Designing a minibinder against a bacterial YybH family protein

The binder covers a stretch of the target where a helix and several strands present aromatic and aliphatic side chains, bordered by charged loops. It has 64 residues and two helices, the second supplying most of the contacts. Nothing here has been made or tested, and all structures and binding effects are computed.

Target sequence: MAAAWVGMLSLTGACQRSDRLTTAERTAIADTLTTLVTQAYDLRQADAPERLLALYPDSGRVISAVAGRVTTTRDTLAGEIRGFWERVGQNMREPRFELGSTYVDLITRDAAVVTLTYRIPHLTPRHTPHVVGGAWTMLWRRQNGRWRIVQEHLSDTPESTEPGPQATISHSSH

Starting binder: MTKEEVIEELKELEKEMKEVSALIVDAVLSGNPYIHIAVHFHSRLLQYLIAKYKAYQEELKKHE

Each variant edits the incumbent, the best design so far, and is compared with it.

1. Say we engineer p.Arg44Gly, p.Leu45Val and p.Tyr56Phe into the binder. Gain, loss, or no real change in binding? Prediction: a large loss. In helix 2, Arg44 pairs with target Glu159, Leu45 rests on target Thr124 and His130, and Tyr56 meets target Pro165. The variant has no reliable placement. Glycine removes a charge and favors helices poorly, but the edits cannot be judged separately.

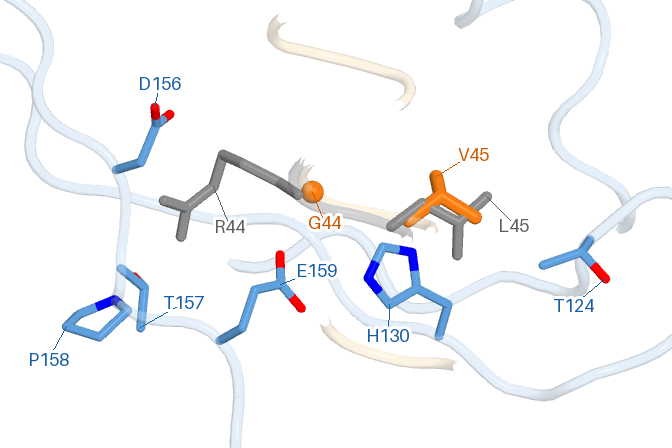
Edits p.Arg44Gly and p.Leu45Val overlaid near target Thr124, His130 and Glu159, with old side chains gray, new ones orange and target residues blue. Dashes in these pictures mark polar contacts in a single prediction; the text counts only contacts that most of the models share.

2. How would binding shift if the binder took on p.His42Leu? Prediction: it would likely weaken sharply. His42, in helix 2, only grazes target Arg87 and Val88, yet with leucine the model cannot settle on a complex. Such faint contacts leave the result unexplained.

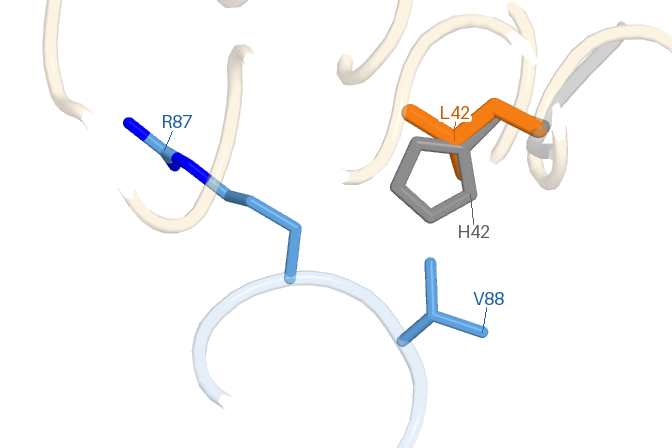
Edit p.His42Leu overlaid beside target Arg87 and Val88.

3. What happens to binding in the p.Ile35Gln variant? Prediction: it likely goes up. Neither residue, at the start of helix 2, touches the target consistently, so contacts offer no explanation. A polar side chain may suit an exposed site. This variant becomes the incumbent.

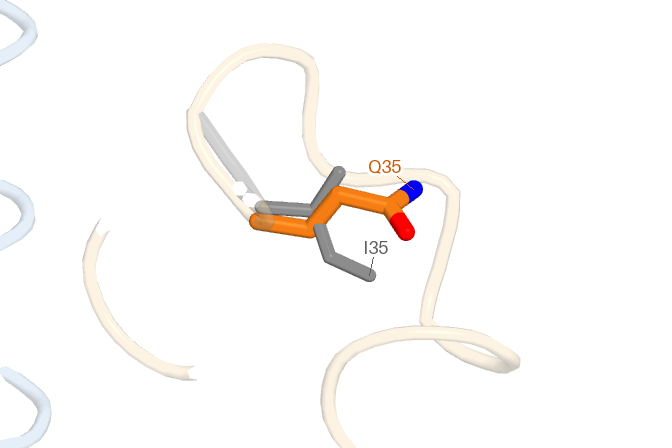
Edit p.Ile35Gln, with no target residue close enough to draw.

4. Say we introduce p.Gln47Arg. Gain, loss, or no real change? Prediction: a gain. Gln47, in helix 2, lies against target Glu159; arginine keeps that contact and adds a salt bridge. Binder Arg44 also pairs with target Glu162, and binder Phe41 reaches target Val132. Extra positive charge plausibly suits this acidic patch, and the edit is carried forward.

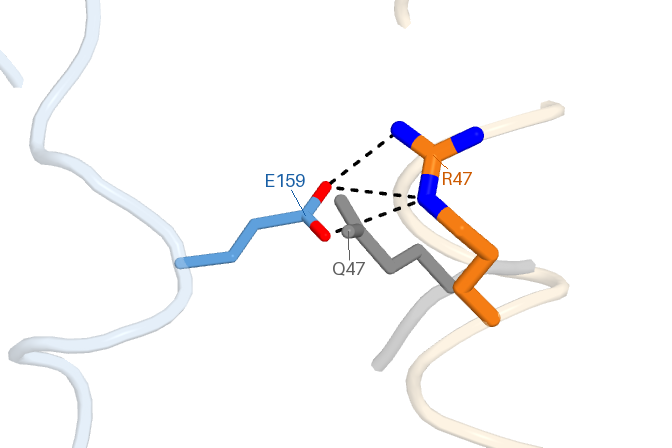
Edit p.Gln47Arg beside target Glu159.

5. How would binding shift with p.Tyr34His, p.Arg44Ile and p.Leu45His? Prediction: it would likely weaken greatly. The binder's loop residue Tyr34 covers target Gly79 and Glu80, while its Arg44 now pairs with target Asp156, Glu159 and Glu162. No dependable arrangement emerges for the variant. Isoleucine cannot form those salt bridges, though any of the edits could contribute.

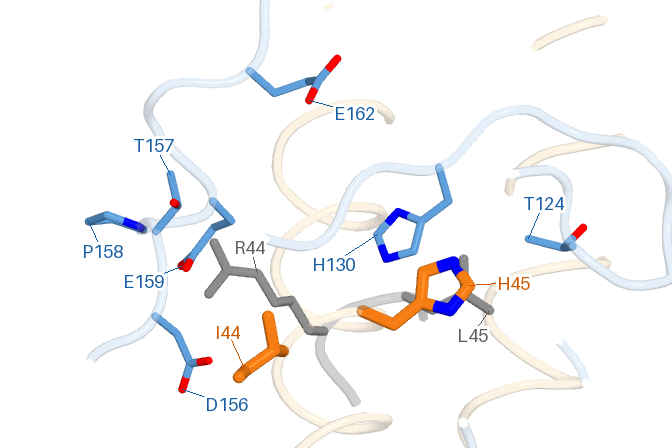
Edits p.Arg44Ile and p.Leu45His near target His130, Asp156, Glu159 and Glu162.

6. What happens to binding in the variant with p.Met1Phe, p.Asn32Met and p.Arg47Phe? Prediction: it likely drops steeply. Binder Met1 touches target His171, loop residue Asn32 has no lasting partner, and Arg47 pairs with target Glu159. The variant's position is uncertain. Phenylalanine forfeits that pairing, but the design with Gln47 lacks it too, so more is probably involved.

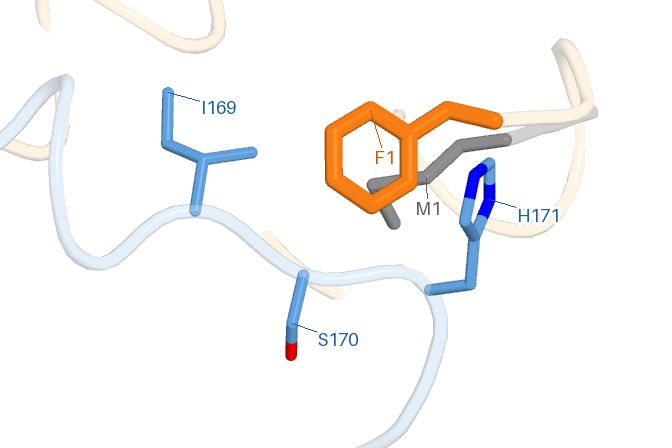
Edit p.Met1Phe overlaid near target Ile169, Ser170 and His171.

7. Say we engineer p.Glu12Phe, p.Glu19Asp and p.Ser30Asn into helix 1. Gain, loss, or no real change? Prediction: a large loss. Both glutamates form salt bridges with target Arg126. Phe12 merely leans on it and on target His171, the shorter Asp19 keeps only the bridge, and Asn30 loses serine's faint touch on target Arg87. The binder moves, and its Arg47 lets go of target Glu159. A looser hold on Arg126 is one possible cause.

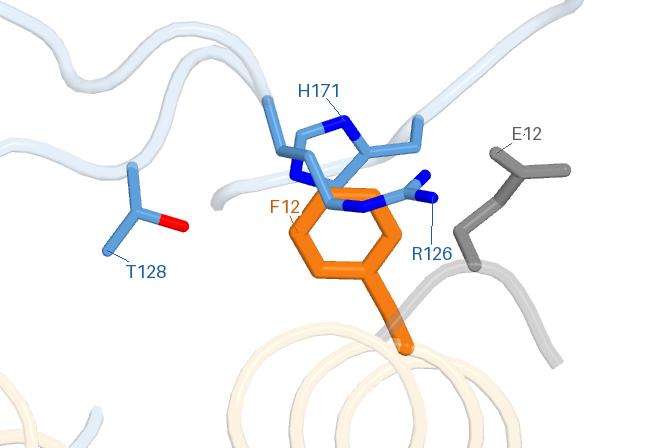
Edit p.Glu12Phe near target Arg126, Thr128 and His171.

8. How would binding shift if the binder took on p.Tyr48Pro? Prediction: it would likely weaken severely. Tyr48 lies against target His130 and hydrogen-bonds to target Thr168. With proline, no convincing complex is found, probably because it both removes the aromatic ring and disrupts helix 2.

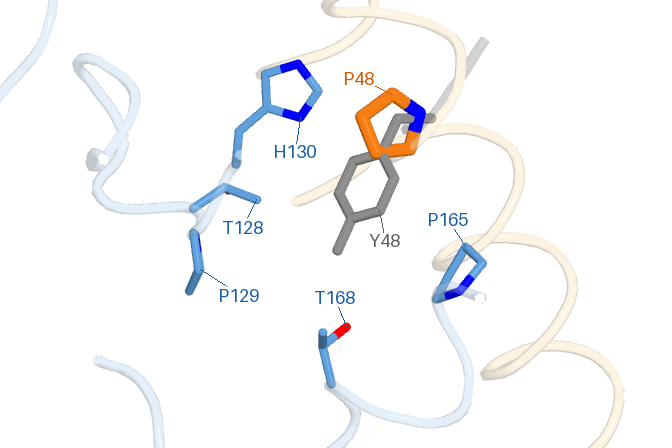
Edit p.Tyr48Pro overlaid near target His130, Pro165 and Thr168.

9. What happens to binding when p.His42Leu is made in the present incumbent? Prediction: it likely goes far down. Here His42 hydrogen-bonds to the backbone of target Arg87, which leucine's side chain cannot do, and the placement is again unreliable. That bond is absent from the design edited in variant 2, so it cannot explain both results.

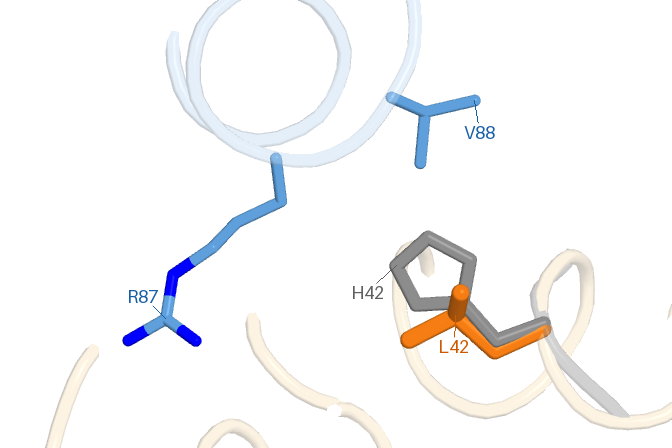
Edit p.His42Leu overlaid next to target Arg87 and Val88.

10. Say we introduce p.Arg44His. Gain, loss, or no real change? Prediction: a large loss. Arginine engages the target's acidic patch and the backbone of its Thr157. Histidine instead meets target Pro129, His130 and Pro165 as the binder moves, breaking the bridge from binder Glu12 to target Arg126. This single edit suggests that the position needs arginine's reach and charge.

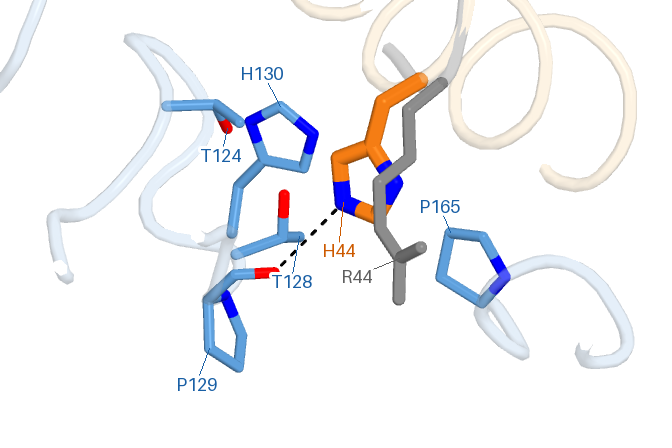
Edit p.Arg44His, with the designs overlaid, near target Pro129, His130 and Pro165.

11. How would binding shift with p.Tyr56Met? Prediction: it would probably not shift. Late in helix 2, Tyr56 rests on target Ile169, whereas methionine rests on target Ala167 and Thr168. Binder Lys52 gains a backbone partner in target Gln166, while binder His42 loses its hydrogen bond. This edge appears adaptable, and the incumbent stays.

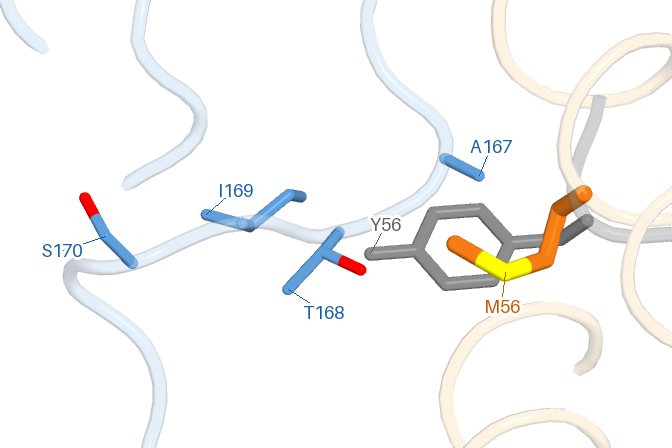
Edit p.Tyr56Met near target Ala167, Thr168 and Ile169.

12. What happens to binding in the p.Leu45Ile variant? Prediction: it likely falls a long way. Isoleucine keeps target Thr124 but trades target His130 for Pro125. The binder moves, and its Glu12 and Lys15 leave target Arg126. The two side chains are equally large and similarly hydrophobic, so shape probably matters: isoleucine branches closer to the backbone.

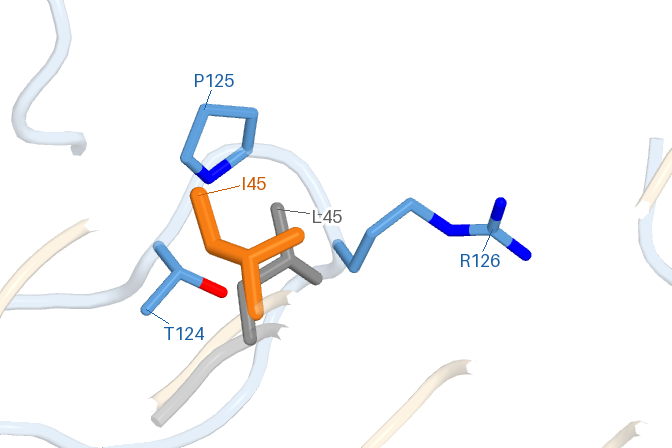
Edit p.Leu45Ile, with the designs overlaid, near target Thr124, Pro125 and Arg126.

13. Say we combine p.Leu45His, p.Tyr48Gln and p.Ala51Met in helix 2. Gain, loss, or no real change? Prediction: a large loss. His45 retains target His130 but loses Thr124. Gln48 hydrogen-bonds to His130 where tyrosine lay against it, and Met51 gives up alanine's contact with target Pro165. Thinner nonpolar packing is a plausible cause, though no edit is isolated.

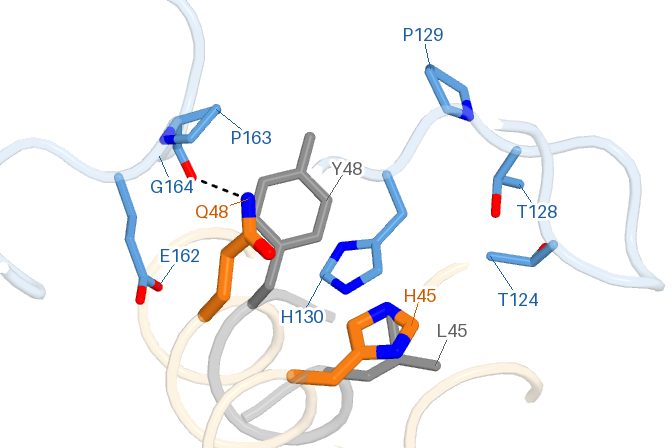
Edits p.Tyr48Gln and p.Leu45His near target Thr124, Pro129 and His130.

14. How would binding shift if helix 2 took on p.Ile37Arg, p.Phe41Tyr and p.His42Leu? Prediction: it would probably strengthen. Ile37 touches target Glu80 and Phe84; arginine keeps Glu80, reaches target Val66 and hydrogen-bonds to target Ser64. Tyr41 preserves phenylalanine's contacts with target Phe84, Val88 and Val132, adds Met92 and His130, and hydrogen-bonds to target His122. Leu42 exchanges the bond to target Arg87 for packing on Val88. Unfavorable alone, leucine seems to depend on its neighbors. Credit cannot be divided, and all three edits enter the incumbent.

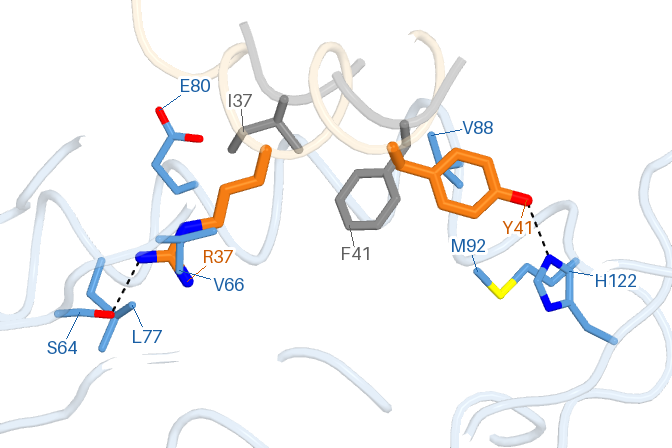
Edits p.Phe41Tyr and p.Ile37Arg among target Ser64, Val66, Glu80, Val88, Met92 and His122.

15. What happens to binding in the variant with p.Glu19Gln, p.Arg37Lys and p.Leu45Thr? Prediction: it likely goes down heavily, with no trustworthy placement. Glutamine lacks the charge that pairs with target Arg126, lysine may miss arginine's bond to target Ser64, and threonine offers target His130 less nonpolar surface than leucine. Any of these could be responsible.

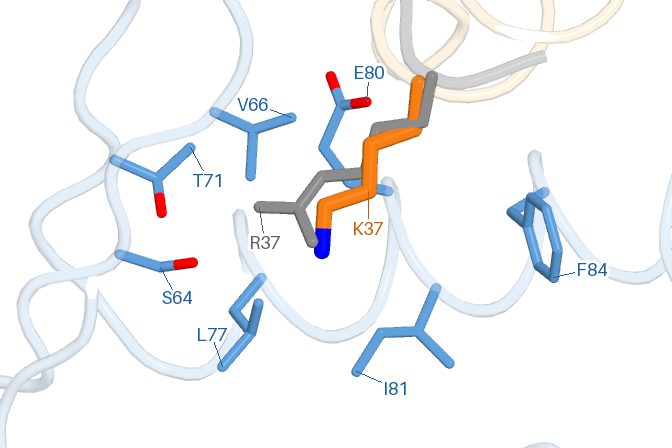
Edit p.Arg37Lys near target Ser64, Val66 and Glu80.

16. Say we introduce p.Leu45Glu. Gain, loss, or no real change? Prediction: a large loss. Glutamate still touches target Thr124 and His130, and adds hydrogen bonds to target Thr124 and Thr128 and a salt bridge to target Arg126. But the binder moves, and its Glu12, Lys15 and Glu16 each lose a contact. The new bonds apparently cannot replace leucine's fit.

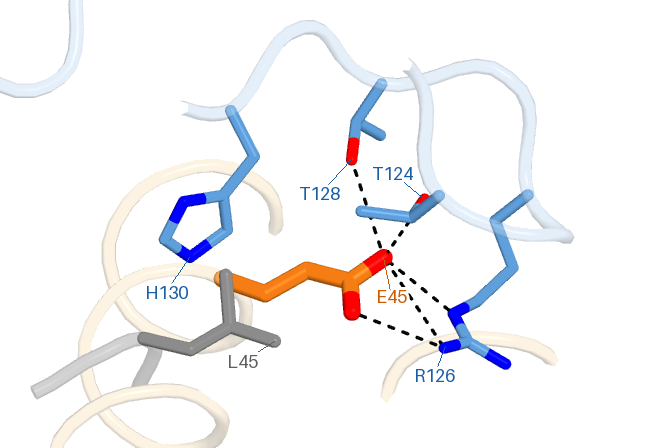
Edit p.Leu45Glu among target Thr124, Arg126, Thr128 and His130.

17. How would binding shift with p.Gln35Tyr? Prediction: it would probably hold steady. In this incumbent Gln35 hydrogen-bonds to target Arg87. Tyrosine lies along target Gly83, Glu86 and Arg87 and bonds to Glu86 instead. Binder Arg37 gains a salt bridge to target Glu80, but binder backbone bonds to that residue disappear. The changes seem to cancel, and Gln35 stays.

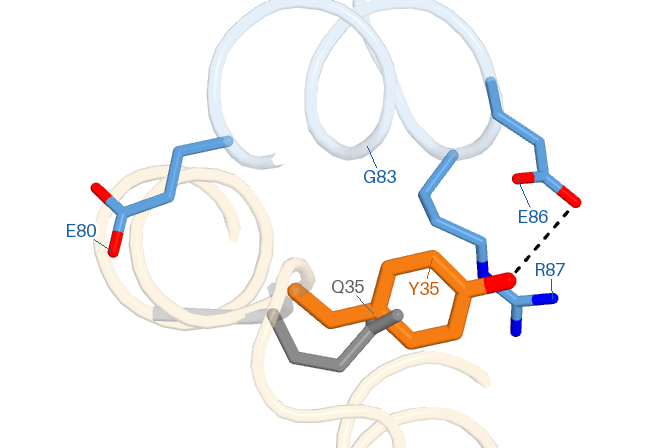
Edit p.Gln35Tyr beside target Gly83, Glu86 and Arg87.

The best design overall is variant 14, carrying p.Ile35Gln, p.Ile37Arg, p.Phe41Tyr, p.His42Leu and p.Gln47Arg. Its interface is modelled with confidence, and it is predicted to bind far better than the start.

Final binder: MTKEEVIEELKELEKEMKEVSALIVDAVLSGNPYQHRAVHYLSRLLRYLIAKYKAYQEELKKHE

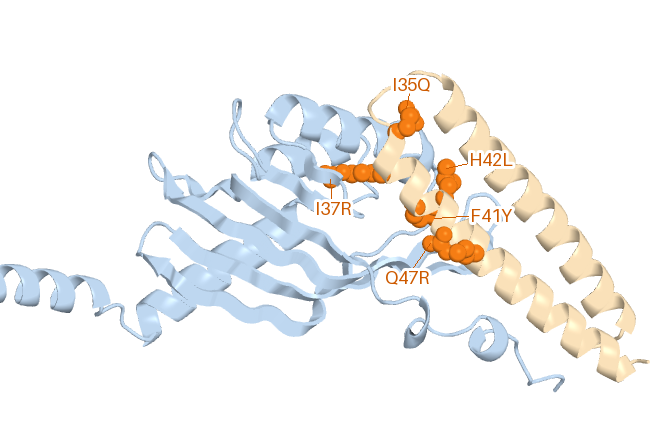
The final complex, with the target pale blue, the binder pale orange and side chains that differ from the start as orange spheres.

For this target, the predictions favor a closely fitted nonpolar center flanked by complementary charges. In the center, binder Leu45 and Tyr48 meet target His130, and Tyr41 reaches among target Phe84, Val88 and His122. Tyr41, Arg37 and Leu42 are supported only as a set. On one flank, binder Arg44 and Arg47 face the acidic patch around target Glu159; on another, binder Glu12 and Glu19 pair with target Arg126, though their role is not tested singly. Binder position 35 accepts glutamine or tyrosine, and position 56 tyrosine or methionine. The predictions argue against replacing binder Arg44 or Leu45, even conservatively, putting proline at 48, or introducing Leu42 on its own.